Designing a nanobody against a Bacilli transaldolase family protein

This site on a transaldolase family protein from Bacilli sets phenylalanines and valines beside a helix carrying both positive and negative charges. A binder must cover the oily surface without stranding the charges next to it. All structures and binding outcomes here come from prediction rather than experiment.

The target sequence is: MEFMLDTANLEAIRRYAENLPLAGVTSNPSIIKKEGKIDFFNHMKEIRAILAPTASLHVQVVATDYAGMMRDAEAILKQIDEHVFIKVPVTELGLRVIKRIARPKH

The starting nanobody, numbered sequentially rather than by an antibody scheme, is: QVQLAESGGGLVQPGGSLRLSCSASGGEDYFVPDGWYRQAPGKQRELVASIYDFGGVYTNYADSVKGRFTISRDNVEKRVYLEMNNLKPEDTAVYYCNAGVFGEDYWGQGTQVTVSS

Predicted structure:
Amino acid sequence: MEFMLDTANLEAIRRYAENLPLAGVTSNPSIIKKEGKIDFFNHMKEIRAILAPTASLHVQVVATDYAGMMRDAEAILKQIDEHVFIKVPVTELGLRVIKRIARPKH
Amino acid sequence: QVQLAESGGGLVQPGGSLRLSCSASGGEDYFVPDGWYRQAPGKQRELVASIYDFGGVYTNYADSVKGRFTISRDNVEKRVYLEMNNLKPEDTAVYYCNAGVFGEDYWGQGTQVTVSS
């Protein structure tokens, strides 16, 4: 049985990672504000450092237009790491973003 | 295709200031430069500053330039800027802007910055 956490609290994540088969963590900038931090990307790197290499990190885009969501996705993948799972809203624009990102070309 | 163009380099005295600009042409609307790198003779290219929007503006700086350099970006005009203050001889290098989008890296031709008395 694997668990997904929807929190950005480092101490909670650390405790759960030590005691549970943690599959991953989900976060977004709104969750980080509750922790009092203003540096989202450094906080995500701290979370990544706590997680096992096989655990997933999921980050939600915050922009509402296509170009903005694409830039959000790029920032997430470039500033955290290329293995982050991008969460988008279930809308035409969000699905378009996922389709574009899932189309790697060489 | 996508083209990046740097401008604003030159020769300045120690303690002087310069403002670099980089524009992107071509490519999709989300393709905007997001970083400045530099390479001095005989050294590896190093990150100077990077900037990203994600619910707010985020920046990273090399330790050697913190407090002296400021990166900014205009997503509409597809431009990135580097304001360099209190320049030191150690800042002498070719400065490159970069745009990296989903595994694709694009670089400008570079602009020379020389800090010498």

At the outset, the binder's CDR2 lies against the target's hydrophobic patch, while CDR1 and CDR3 meet the charged helix. Each mutant is made from the running best, initially this design, and compared with it.

We begin with Y30E and Y58L. In CDR1, Tyr30 rests on the target's Ala67 and Met70 and hydrogen-bonds to its Arg100; in CDR2, Tyr58 covers target Asp39, Phe40 and Phe41. The pair is expected to reduce affinity sharply. No reliable binding arrangement emerges, perhaps because two broad packing surfaces vanish together.

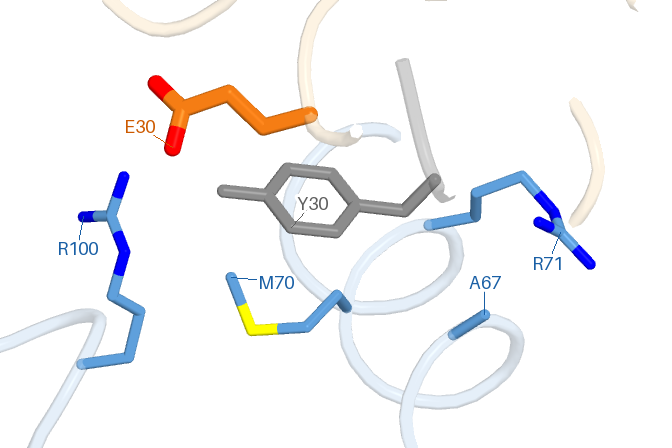
Y30E, overlaid on the earlier design's pose near target Ala67, Met70 and Arg100, with the old side chain gray, the new one orange and target residues blue. In every panel, a dashed line is a polar contact in that particular model; the description keeps to bonds found in a majority of the models.

The next mutant combines Y52R with Y58T. The binder's Tyr52, also in CDR2, lies against target Phe41, Ala75 and Gln79 and hydrogen-bonds to Gln79, while Tyr58 covers the Phe40 region. A large reduction in affinity is expected, and the complex cannot be modelled with confidence. Neither a charged arginine nor a short threonine is likely to cover phenylalanines as well as a ring does.

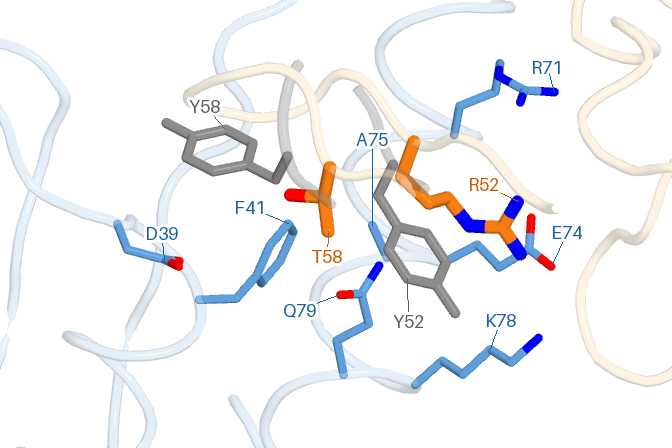
Y52R and Y58T with target Asp39, Phe41, Ala75 and Gln79.

Y58R replaces that same ring over target Phe40 and Phe41, and comes with N98T at a CDR3 residue that grazes target Lys78. This mutant is expected to reduce affinity. The binder's Arg58 only brushes the phenylalanines, and Thr98 makes no lasting contact. Lost packing is a plausible cause, though either mutation could contribute.

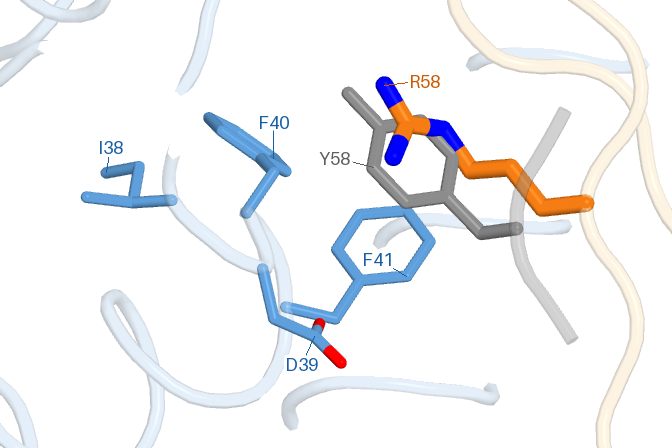
Y58R beside target Asp39, Phe40 and Phe41.

Y30K puts a positive charge where tyrosine meets target Ala67, Met70 and Arg100, and S50N changes a CDR2 serine with no stable target contact. Affinity is expected to fall. The binder's placement becomes uncertain, so repulsion between its lysine and the target's arginine is only a conjecture.

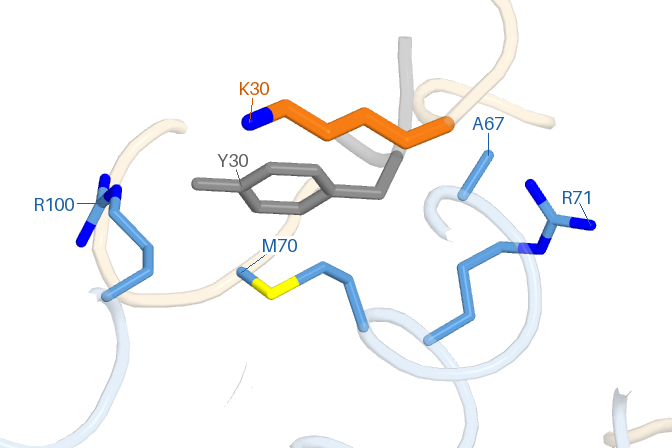
Y30K near target Ala67, Met70, Arg71 and Arg100.

In CDR3, G100S and V101L enlarge two lightly engaged residues: both skim target Glu74, and the glycine also skims Lys78. The expected affinity is essentially unchanged. The binder's Ser100 now touches and hydrogen-bonds to Lys78, while Leu101 stays peripheral. An exposed hydrogen bond may do little more than replace one made with water.

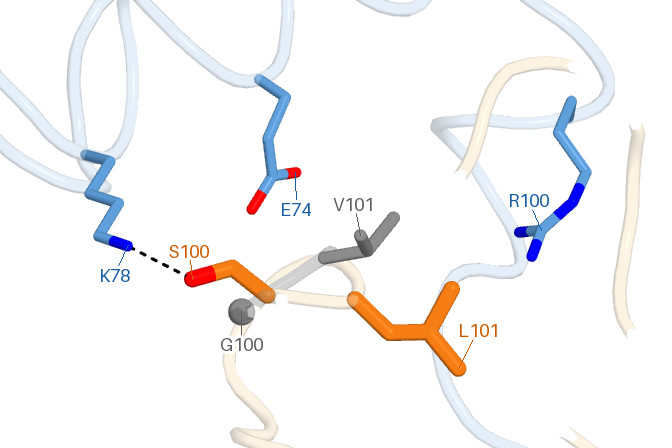
G100S and V101L with target Glu74, Lys78 and Arg100.

Y30Q, made alone, exchanges the ring on target Ala67, Met70 and Arg100 for a neutral amide. It is expected to leave affinity about the same. Gln30 keeps the packing but loses the hydrogen bond. Elsewhere, the binder's Asp34 gives up a salt bridge to target Lys78, while its Glu104 gains one to target Arg100. A ring at position 30 appears dispensable, perhaps because other contacts compensate.

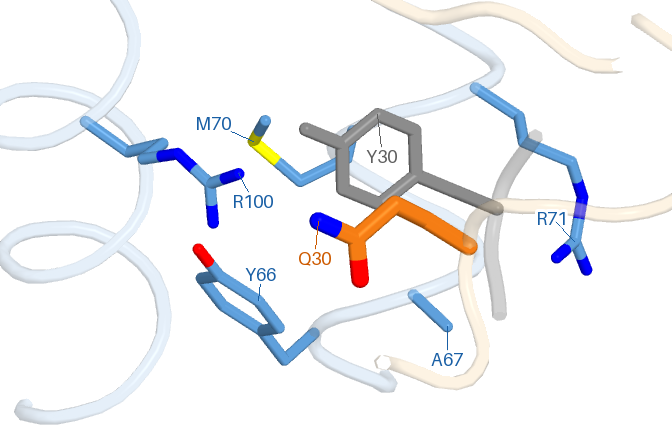
Y30Q beside target Ala67, Met70 and Arg100.

Now consider D34F with F54I. Asp34, in CDR1, pairs with target Lys78 but sits near the like charge of Glu74. Phe54, in CDR2, reaches into a pocket lined by target residues including Phe40, Phe41, Val59, Val61, Val62 and Ile76. These mutations are expected to reduce affinity greatly, and no convincing complex forms. A ring may crowd position 34, or isoleucine's early branch may fit the pocket poorly.

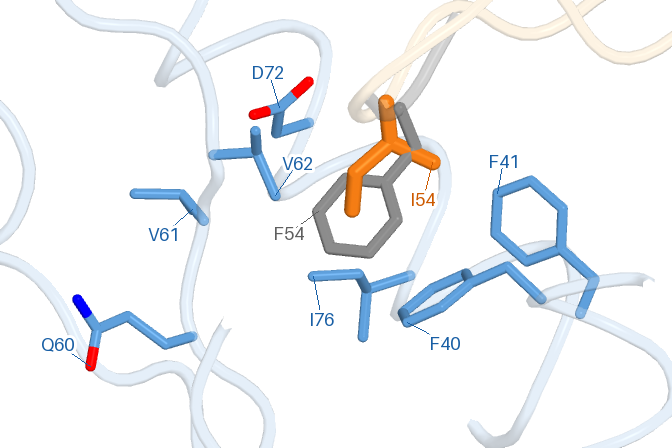
F54I among target Phe40, Phe41, Val61, Val62 and Ile76.

Y52R returns, this time with D53N. The tyrosine spans target Phe41, Ala75 and Gln79, whereas the neighbouring aspartate only grazes target Asp72 and Ala75. Expected affinity drops steeply, again without a dependable model. Arginine at 52 is common to two such results, which casts suspicion on it without isolating it.

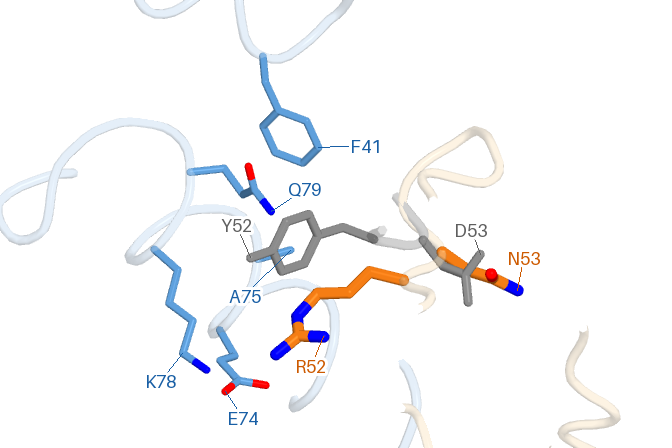
Y52R and D53N with target Phe41, Ala75 and Gln79.

F54L changes the pocket residue, and V101K the valine that skims target Glu74. No appreciable change in affinity is expected. The binder's Leu54 still contacts Phe40, Phe41, Val62 and Ile76, though no longer Val59 or Val61, and Lys101 forms a salt bridge with Glu74. Leucine may fill the pocket adequately, or the new ion pair may offset a loss.

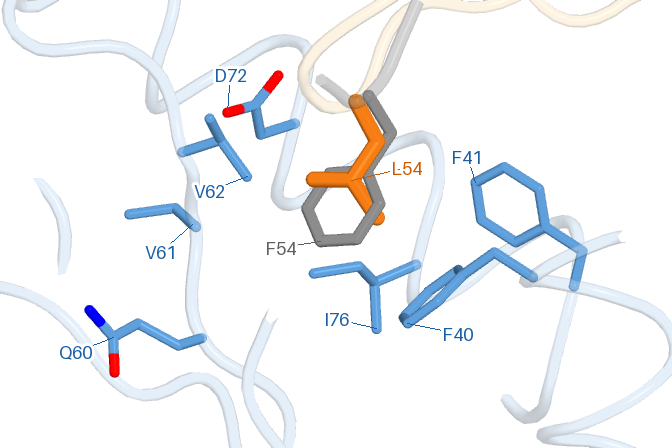
F54L among target Phe40, Phe41, Val61, Val62 and Ile76.

S50I and G55P alter two small CDR2 residues, a serine without lasting contacts and a glycine that brushes target Val62. Together they are expected to enhance affinity, and this mutant becomes the running best. Pro55 settles against target Phe40, Ile50 lightly meets target Gln79, and the binder's Tyr58 gains a hydrogen bond to target Asp39. Proline may stiffen the loop in a useful shape, although isoleucine could share the credit.

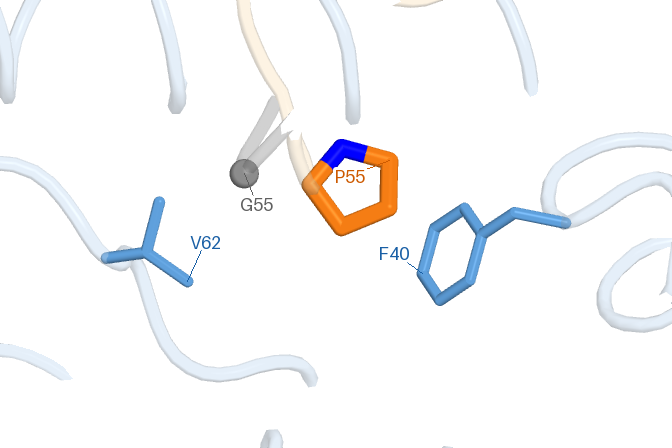
G55P beside target Phe40 and Val62.

Back in CDR3, V101Q accompanies F102L. The valine has slight contact with target Glu74, while the phenylalanine lies across Met70, Ala73, Glu74, Leu77 and Ile101. The expectation is enhanced affinity, so both mutations are carried forward. Leu102 packs against target Arg100 and Ile101 and hydrogen-bonds through its backbone to Glu74; Gln101 remains marginal. The binder's Asp105 gains a salt bridge to target Lys78, although Tyr30 loses its bond to Arg100. The smaller side chain may let the loop seat differently.

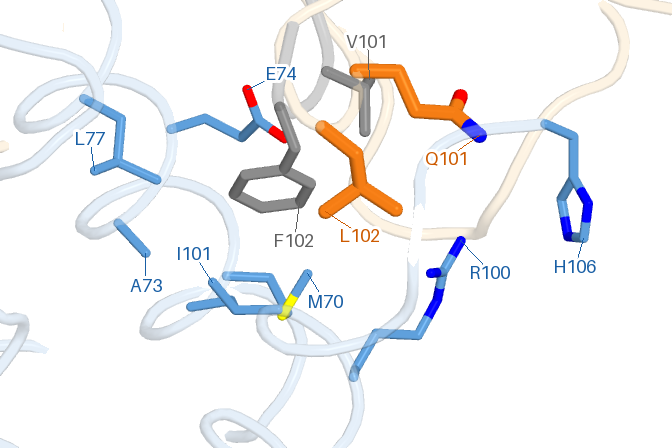
F102L and V101Q with target Met70, Glu74, Leu77, Arg100 and Ile101.

F54G removes the side chain that occupies the pocket between target Phe40, Phe41 and Ile76. On its own, it is expected to reduce affinity drastically, and no credible docking remains. Glycine presumably empties the pocket and loosens the loop. Read beside the leucine mutant, this suggests a need for hydrophobic bulk, though not necessarily a ring.

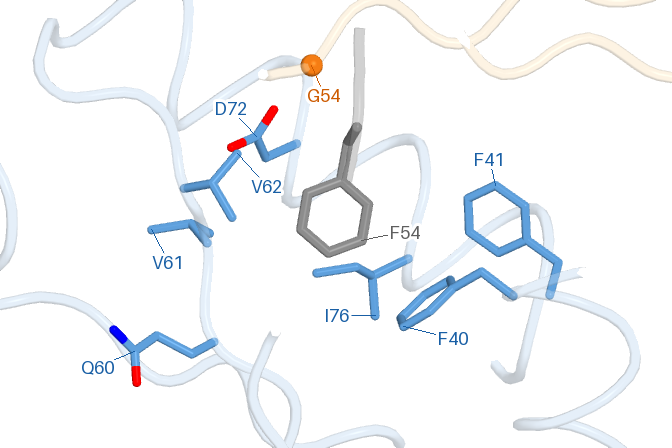
F54G, overlaid on the earlier design's pose among target Phe40, Phe41, Val62 and Ile76.

P55L replaces the proline resting on target Phe40. Reduced affinity is expected. Leu55 itself reaches more widely, to target Pro29, Phe40 and Val62, but the binder's Tyr52 loses target Phe41, and Phe54 loses Val59 and Val61. Proline probably helps by positioning its neighbours.

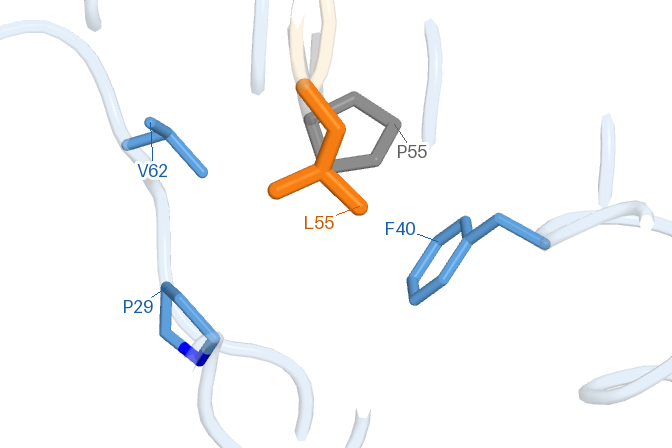
P55L with target Pro29, Phe40 and Val62.

G100Y places a ring where CDR3 makes only glancing contact with target Glu74 and Lys78. The mutation is expected to enhance affinity and joins the running best. The binder's Tyr100 packs against both residues, and its Tyr30 gains hydrogen bonds to target Arg71 and Glu74. Long charged side chains have nonpolar stems, which a ring can probably cover better than the serine tried earlier.

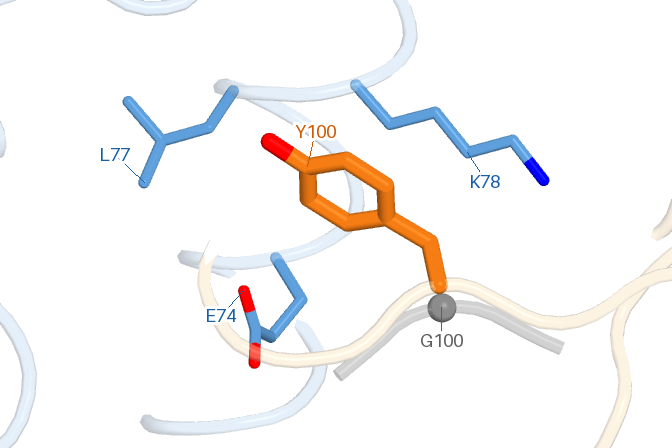
G100Y against target Glu74, Leu77 and Lys78.

D34W substitutes tryptophan for the aspartate paired with target Lys78. The expected result is a severe reduction in affinity. Trp34 finds no stable contact, and the binder's Tyr30 and Asn75 lose contacts with target Arg71, although Asp53 gains a salt bridge there. Since Y30Q lost the Lys78 pairing without evident cost, disruptive bulk may matter as well as missing charge.

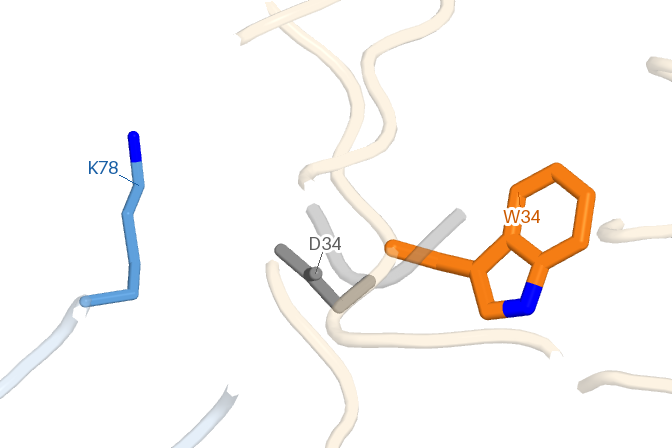
D34W near target Lys78.

D34N neutralises that same partner of Lys78, while Y52V shortens the residue spanning target Phe41, Ala75 and Gln79. This combination is expected to reduce affinity. Asn34 merely grazes Gln79, and Val52 keeps Phe41 and Ala75 but loses Gln79. The binder's Asn98 also loses a hydrogen bond to Lys78. The polar losses may add up, but their shares cannot be separated.

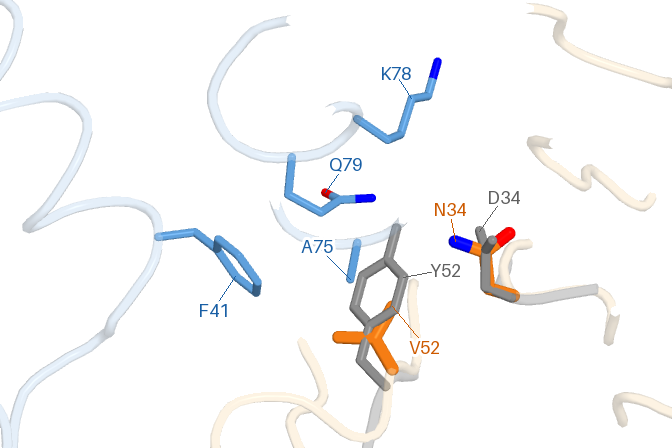
Y52V and D34N with target Phe41, Ala75, Lys78 and Gln79.

The best design overall carries S50I, G55P, G100Y, V101Q and F102L. It is expected to enhance affinity greatly over the start, and its interface is predicted with moderate confidence.

Its sequence is: QVQLAESGGGLVQPGGSLRLSCSASGGEDYFVPDGWYRQAPGKQRELVAIIYDFPGVYTNYADSVKGRFTISRDNVEKRVYLEMNNLKPEDTAVYYCNAYQLGEDYWGQGTQVTVSS

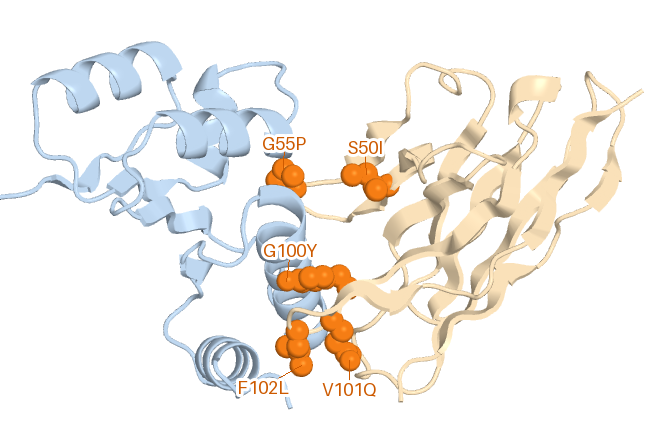
The final complex, with the target pale blue, the binder pale orange and side chains differing from the start as orange spheres.

What does this target want? At its hydrophobic patch, the predictions favor a substantial nonpolar side chain at binder position 54, phenylalanine or possibly leucine, supported by proline at 55. They favor keeping tyrosines at 52 and 58, which pack on target Phe41 while hydrogen-bonding to Gln79 and Asp39 respectively, although neither was changed alone.

Along the charged helix, they favor binder Tyr100 over target Glu74 and Lys78, with Asp34 and Asp105 pairing with that lysine. Binder position 30 suits a neutral residue able to pack on target Ala67 and Met70. Leucine at 102 is favored in combination with glutamine at 101, a position that appears tolerant. The clearest things to avoid are glycine at 54, leucine in place of Pro55 and a bulky ring at 34. Charges at 30 and arginine at 52 or 58 also look unfavorable, though that evidence comes only from paired mutations.